# Reshaping a minibinder against a Parabacteroides phage protein

Our target is a phage protein from Parabacteroides, or possibly one domain of it: MKQVNFQELNVEFAINEFKNMDFRADIGNAIHRQAVNVPMAELARKIYYSDGPVEIEDKDYETMMTIIEHSFSLIVPAAVKRSTSEVEPVKDEEDGKC

Our starting design is a 91-residue minibinder: NSPELRAAARSILERMIAILRRAGIKSKRVTRLANRILEKVSEEMLSEMIRVIALIPDYEEEEDEEAEEAELADARRVYRFLERLDRRIDQ

Predicted starting complex, target first:
Amino acid sequence: MKQVNFQELNVEFAINEFKNMDFRADIGNAIHRQAVNVPMAELARKIYYSDGPVEIEDKDYETMMTIIEHSFSLIVPAAVKRSTSEVEPVKDEEDGKC
Amino acid sequence: NSPELRAAARSILERMIAILRRAGIKSKRVTRLANRILEKVSEEMLSEMIRVIALIPDYEEEEDEEAEEAELADARRVYRFLERLDRRIDQ
């Protein structure tokens, strides 16, 4: 599972020149425009309305990245990758006996 | 505006001019627009400029006419954006 804060993407707009930028609307709209199924449309809205990091399933992340790579300048997917963290899904099922 | 802000803005304007040049739009008017914008650029204007550049995909080396039309459309969008920024400076 991946985690990205689209509100503060660290964009390298020139060699070694960085600026944190809010791309929630831009990326959310791009995904929504190209969503081929309900899960991707829901992800688009989740990104658009997000406040802080967004958790994304690995499969949806790969689909998202493909959309971004074809929708924006290369500086955007690079910024998303730079801002991506790995989140470990921990499943602790307790064998609790009542 | 600060020298750092102007340097950052210059970097983005050079990319915009390259986009225009690739589409065949190169003139003294483009240079004048860029220089006027650079003199009055703000942090907000810089952010808008970066966003415009970010919204323009990097085109693969394709020979079809659809790619050429997309580049021209993008270049026209950049040119209109520069004109809008210039008009805001005049206010």

The site has two sides. The target's strands supply Phe13, Glu17, Phe18, Lys19 and Met21, while its loops and helices supply Asp22, Phe23, Asp26 and the stretch from His70 to Val76. The binder meets them with helix 1, helix 3 and the loop that follows.

Every structure and outcome here is computed, and none has been confirmed by experiment. A script chooses the substitutions, and each variant is built on and compared with the best design so far, the incumbent, which stays until something outperforms it.

## Helix 3 and the adjoining loop

We begin with Glu43Val/Ile53Lys. Binder Glu43 forms a salt bridge with target Lys19, and Ile53 grazes target Ser73. The variant underperforms in silico. Lys53 gains a hydrogen bond to Ser73, but Val43 hardly reaches Lys19. The lost charge pair may be responsible, though the new lysine could also contribute.

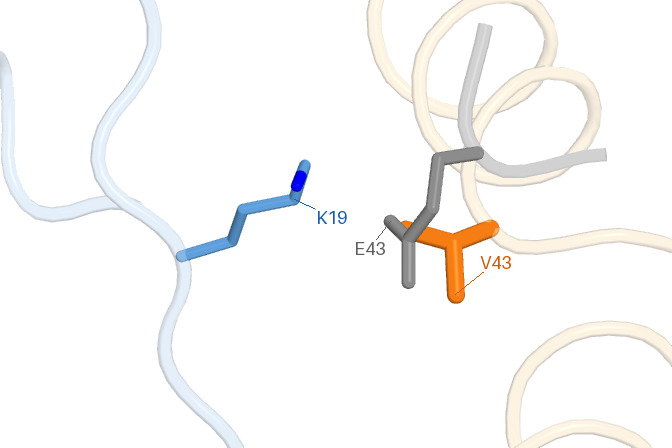
Glu43Val beside target Lys19, with the old side chain gray, the new one orange and the target blue. Dashes in these pictures mark polar contacts in a single prediction; the description keeps to bonds found in a majority of the models.

Next is Leu55Asn, where the leucine rests against target Asp26 and Phe72. This substitution is expected to help, and it enters the incumbent. Asn55 keeps the Phe72 contact and hydrogen-bonds to Asp26. An amide probably suits that carboxylate better than a hydrocarbon does.

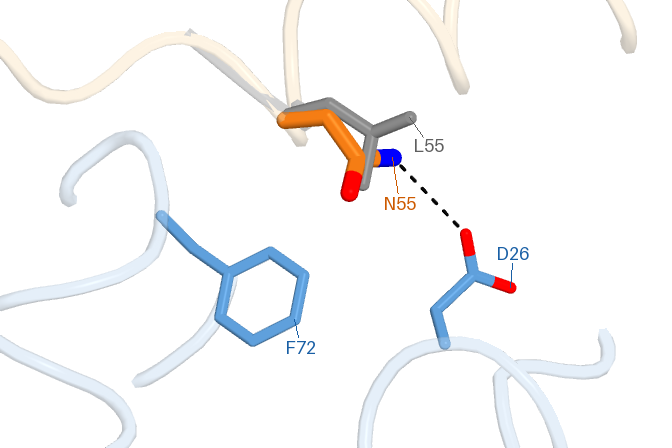
Leu55Asn with target Asp26 and Phe72.

Glu43Lys/Asp58Met changes the partner of target Lys19 and a loop aspartate that touches target Ser73 and Leu74, hydrogen-bonding to the latter's backbone. The pair is expected to hurt. Both polar links vanish, and binder Ile50 leaves Lys19, although Met58 still touches Leu74. Repulsion between the two lysines is one plausible cause.

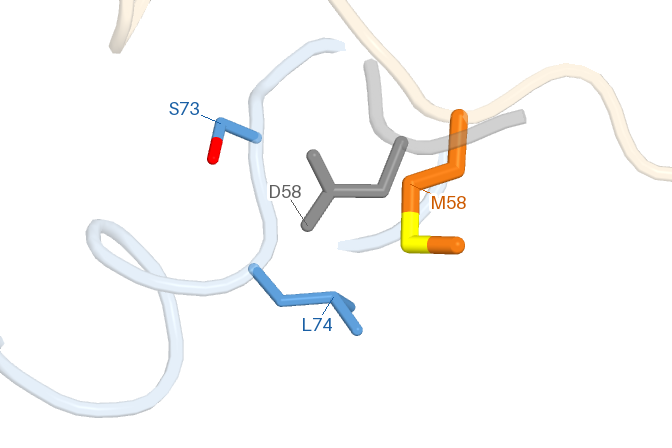
Asp58Met with target Ser73 and Leu74.

What about Ala54Gly? The alanine sits against target Phe23 and Ile75, and its backbone hydrogen-bonds to that of target Ser73. In silico it is roughly a tie, so the incumbent stays. Glycine keeps the backbone bond and gives up the packing, while binder Ser47 meets target Met21, perhaps in compensation.

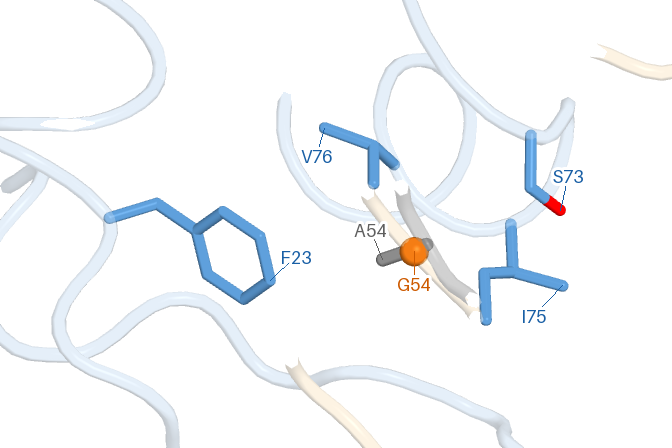
Ala54Gly among target Phe23, Ser73, Ile75 and Val76.

In Ile12Lys/Pro57Thr, the helix 1 isoleucine lies against target Phe13, and the loop proline skims target His70 through Ser73. This variant underperforms badly in silico. Neither new residue holds a contact, the binder shifts, and contacts with target Lys19, Met21 and Leu74 are lost. Charge at a hydrophobic contact and a loosened loop are both suspects.

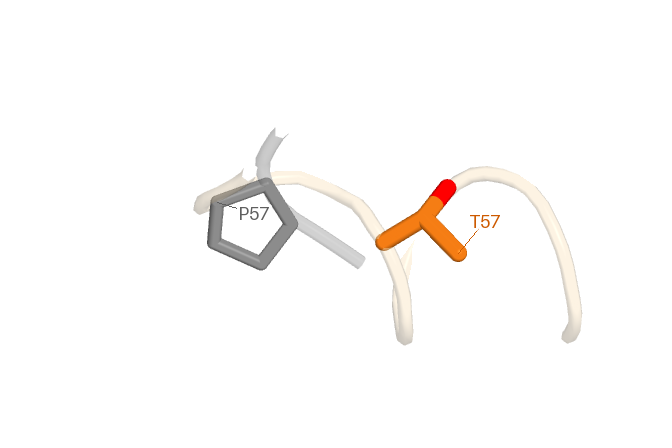
Pro57Thr, with the old binder superimposed on the new pose.

Now take Arg51Gln/Asp58Val. Binder Arg51 touches target Met21, hydrogen-bonds to the Asp22 backbone and forms a salt bridge with Asp26; binder Asp58 bonds to target Leu74. These substitutions are expected to hurt. Gln51 hydrogen-bonds to both aspartates but carries no charge, and Val58 merely rests on Leu74. A neutral hydrogen bond may be an incomplete replacement for the salt bridge.

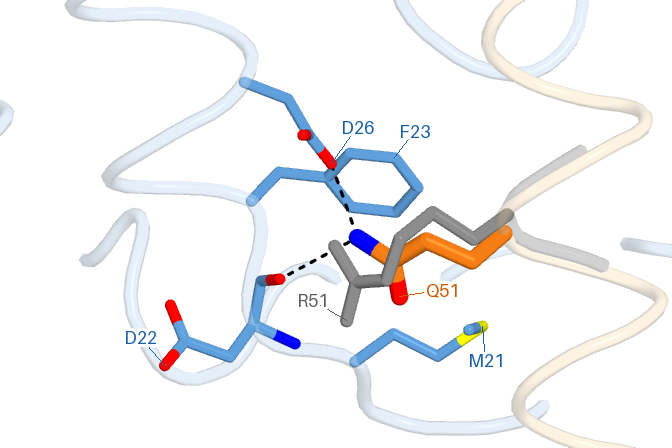
Arg51Gln with target Met21, Asp22, Phe23 and Asp26.

Pro57Tyr changes only the proline that brushes target His70 through Ser73. In silico, it underperforms the incumbent. The tyrosine gains packing against His70, so contacts alone don't explain the result. Perhaps proline's rigidity helps shape the loop.

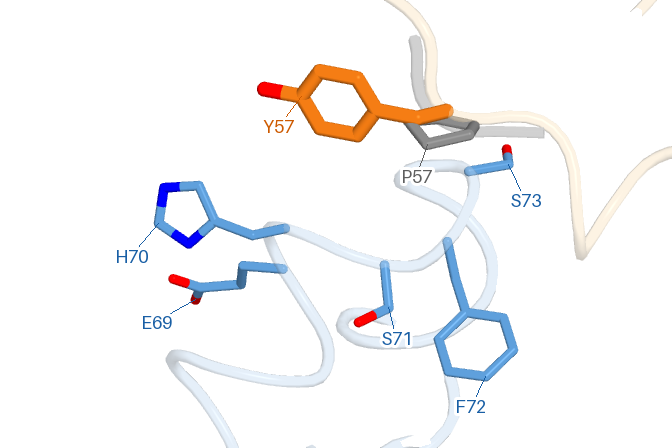
Pro57Tyr alongside target Glu69 through Ser73.

With Arg15Glu/Asp58Ser, we replace a helix 1 arginine in glancing contact with target Phe13, Ser73 and Ile75, plus the aspartate bonded to target Leu74. Little change is expected, and neither substitution is kept. Glu15 only grazes Phe13, and Ser58 only grazes target Phe72 and Leu74. Unless the two effects cancel, the Asp58 hydrogen bond looks dispensable.

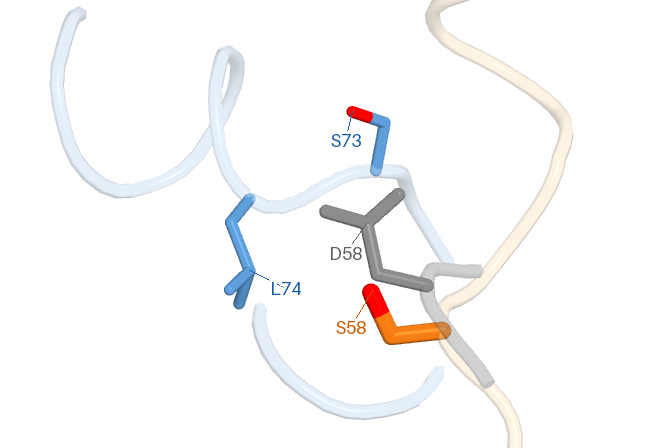
Asp58Ser with target Ser73 and Leu74.

Arg51Tyr/Asn55Gln alters both binder residues that bond to target Asp26. It is expected to hurt a great deal. Tyr51 contacts target Met21, Asp22 and Phe23, and Gln55 stays against Phe72, but neither engages Asp26. Leaving that carboxylate without partners is a likely cost, alongside packing lost at target Lys19 and Ile75.

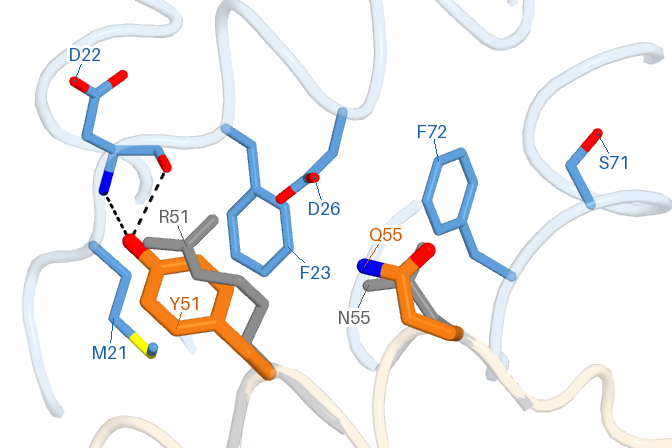
Arg51Tyr/Asn55Gln with target Met21, Asp22, Phe23, Asp26, Ser71 and Phe72.

## Helices 1 and 3 around target Phe13 and Ile75

Consider Ala8Arg/Ala54Gly. Ala8, on helix 1, touches target Phe13, and Ala54 touches target Phe23 and Ile75. The variant outperforms in silico, and both substitutions carry forward. Arg8 keeps Phe13 while adding a salt bridge to target Glu17 and a hydrogen bond to the Phe18 backbone; Gly54 retains only its backbone bond. Since the glycine alone makes little difference, the arginine's reach and charge probably supply the gain.

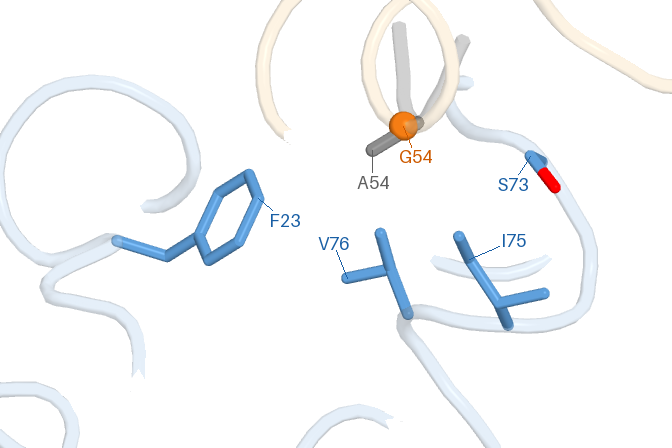
Ala54Gly with target Phe23, Ser73, Ile75 and Val76.

Glu43Ser/Gly54Ile changes the glutamate paired with target Lys19 and the glycine bonded to target Ser73. Here the variant underperforms severely in silico. The binder can't be placed reliably, so we have no contacts to read. A branched side chain may not fit where the backbones meet, and serine cannot form the salt bridge.

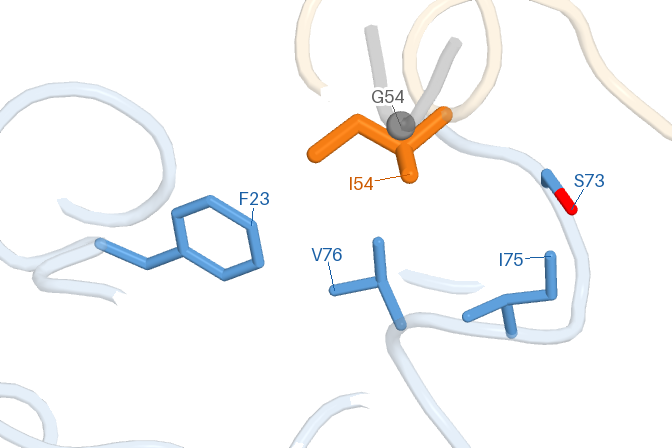
Gly54Ile among target Phe23, Ser73, Ile75 and Val76.

Glu43Tyr/Ile53Leu replaces that same glutamate and an isoleucine lightly touching target Ser73 and Ile75. The combination is expected to hurt greatly. Tyr43 finds no lasting partner, Leu53 just brushes Ser73, and binder Arg8 loses its bond to target Phe18. This variant alone can't apportion the blame.

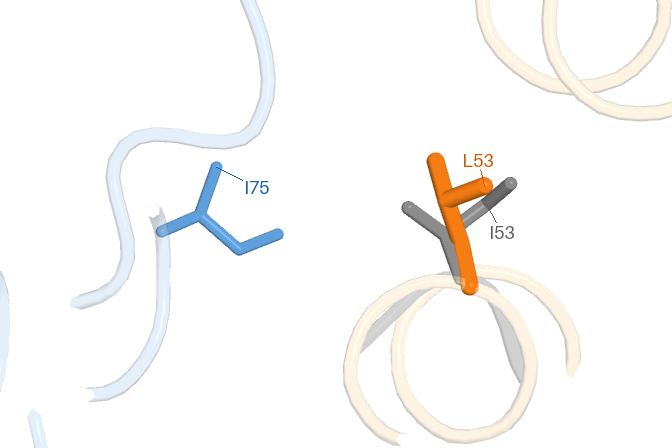
Ile53Leu beside target Ile75.

Then comes Ile53Leu by itself, starting from the same light contacts with target Ser73 and Ile75. It underperforms by a wide margin in silico, and the binder's placement becomes uncertain. Such sparse contacts don't explain this. Leucine is an isomer of isoleucine, so side-chain shape presumably matters here.

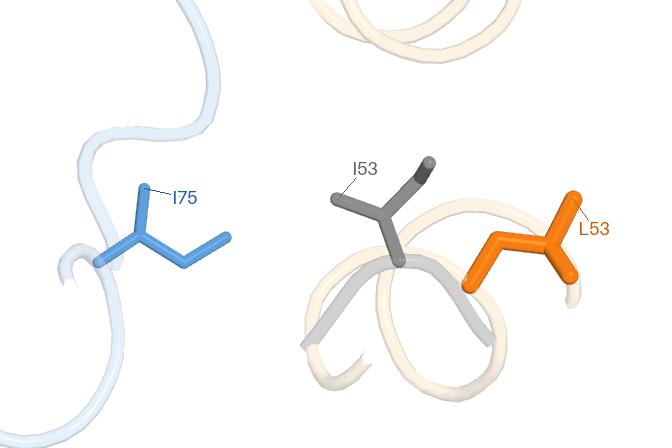
Ile53Leu near target Ile75, with the variant superimposed on the earlier design's pose.

Ala7Arg/Ile53Leu pairs that swap near target Ile75 with one at a helix 1 alanine that has no stable target contact. A large loss is expected. No dependable arrangement of the complex emerges. Leu53 suffices for such a result, so we learn little about Arg7.

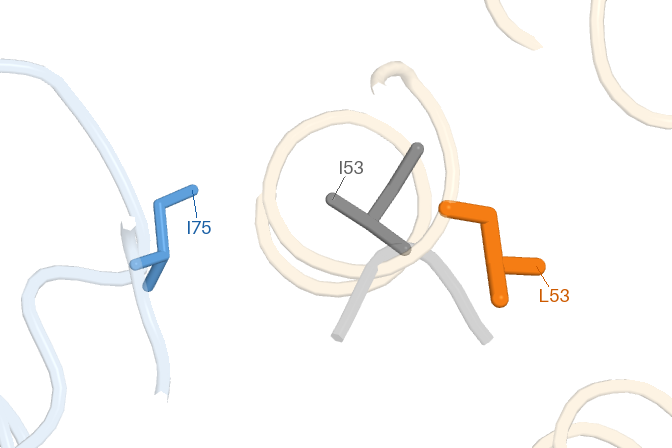
Ile53Leu next to target Ile75.

In Arg8Trp/Leu46Ile, the arginine engages target Phe13, Glu17 and Phe18, and the helix 3 leucine lies against target Phe13 and Lys19. The incumbent outperforms this variant in silico. Trp8 keeps the packing and hydrogen-bonds to Glu17, but the salt bridge and Phe18 bond are gone, and Ile46 loses touch with the target. Either loss could account for the decline.

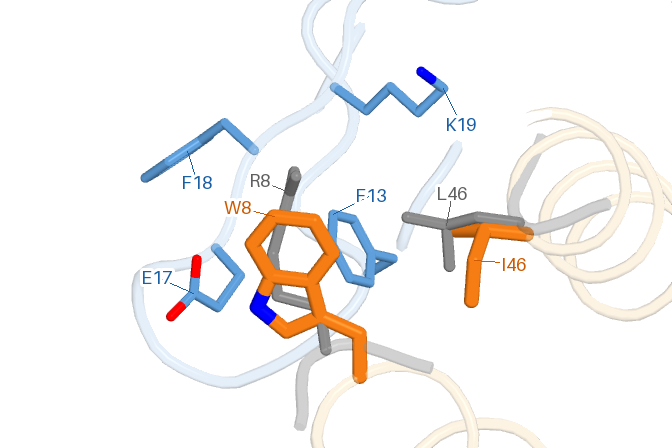
Arg8Trp/Leu46Ile with target Phe13, Glu17, Phe18 and Lys19.

Ile12Met/Gly54Tyr changes an isoleucine on target Phe13 and the glycine bonded to target Ser73. It is expected to hurt severely, and the modelled complex is too uncertain to give contacts. Crowding at binder position 54 would fit both this and the earlier isoleucine there, though neither is tested alone.

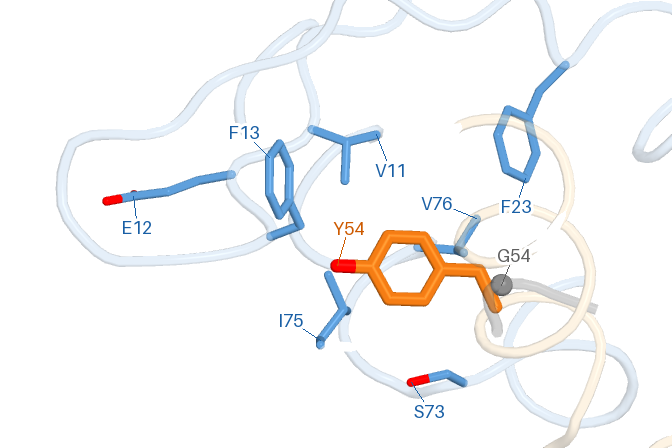
Gly54Tyr among target residues including Phe13, Phe23, Ser73 and Ile75.

Now Ala7Arg/Ile12Val, where the alanine has no regular partner and the isoleucine touches target Phe13. This pair outperforms in silico and becomes the incumbent. Arg7 forms a salt bridge with target Glu17, and Val12 keeps Phe13. Binder Ile53 settles against target Ile75, while binder Leu46 leaves Phe13. The added charge pair, a closer fit or both may be responsible.

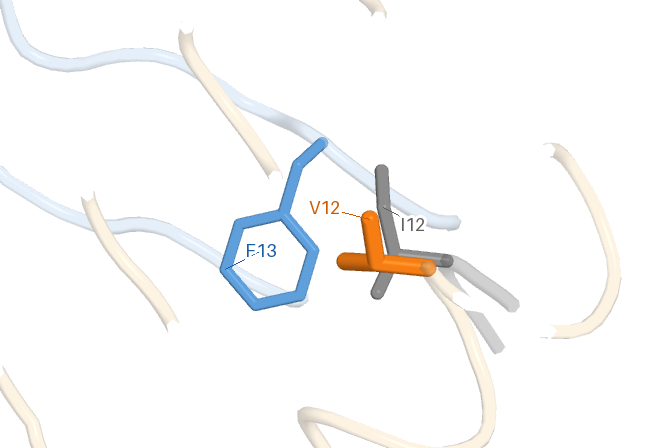
Ile12Val against target Phe13.

On this background we see Ile53Leu, with the isoleucine now resting on target Ile75. In silico it underperforms heavily, leaving no trustworthy placement. The apparent preference for isoleucine's shape survives the changes to helix 1.

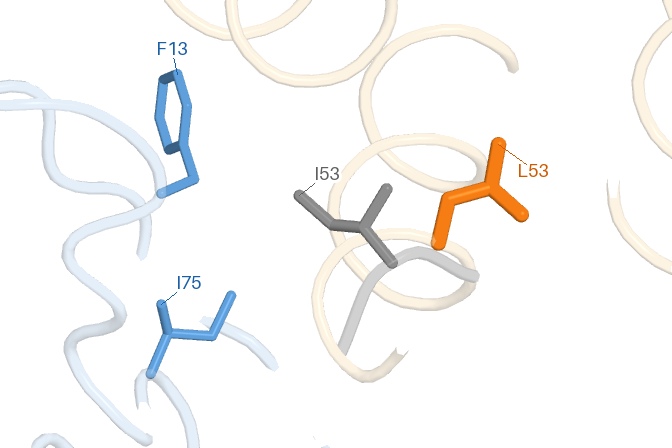
Ile53Leu near target Phe13 and Ile75, with the variant superimposed on the earlier design's pose.

## The whole interface

The best design carries Ala7Arg/Ala8Arg/Ile12Val/Ala54Gly/Leu55Asn. It far outperforms the start in silico, and its interface is predicted with confidence.

Its sequence is: NSPELRRRARSVLERMIAILRRAGIKSKRVTRLANRILEKVSEEMLSEMIRVIGNIPDYEEEEDEEAEEAELADARRVYRFLERLDRRIDQ

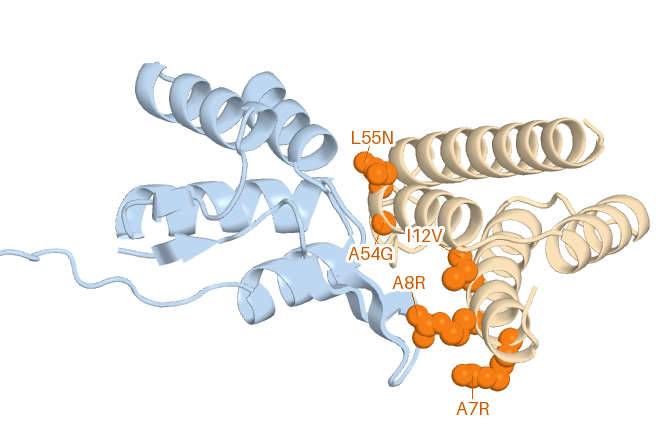
The final complex, with the target pale blue, the binder pale orange and side chains that differ from the start as orange spheres.

So what does this target want? The predictions favor a hydrophobic center ringed by matched polar partners. In the center, binder Val12 and Ile50 cover target Phe13, Ile50 also reaches target Met21, and binder Ile53 meets target Ile75. Around them, they favor arginines at binder positions 7 and 8 for target Glu17, glutamate at 43 for target Lys19, and arginine at 51 with asparagine at 55 for target Asp26. The binder's backbone at 54 and 56 bonds to target Ser73, with glycine or alanine preferred at 54 and proline at 57. Binder positions 15 and 58 seem more forgiving.

The predictions argue most directly against leucine at binder position 53, and also against tyrosine at 57. With the caution that paired substitutions require, they discourage bulk at 54, lysine at 12, and stripping target Glu17, Lys19 or Asp26 of its oppositely charged partner.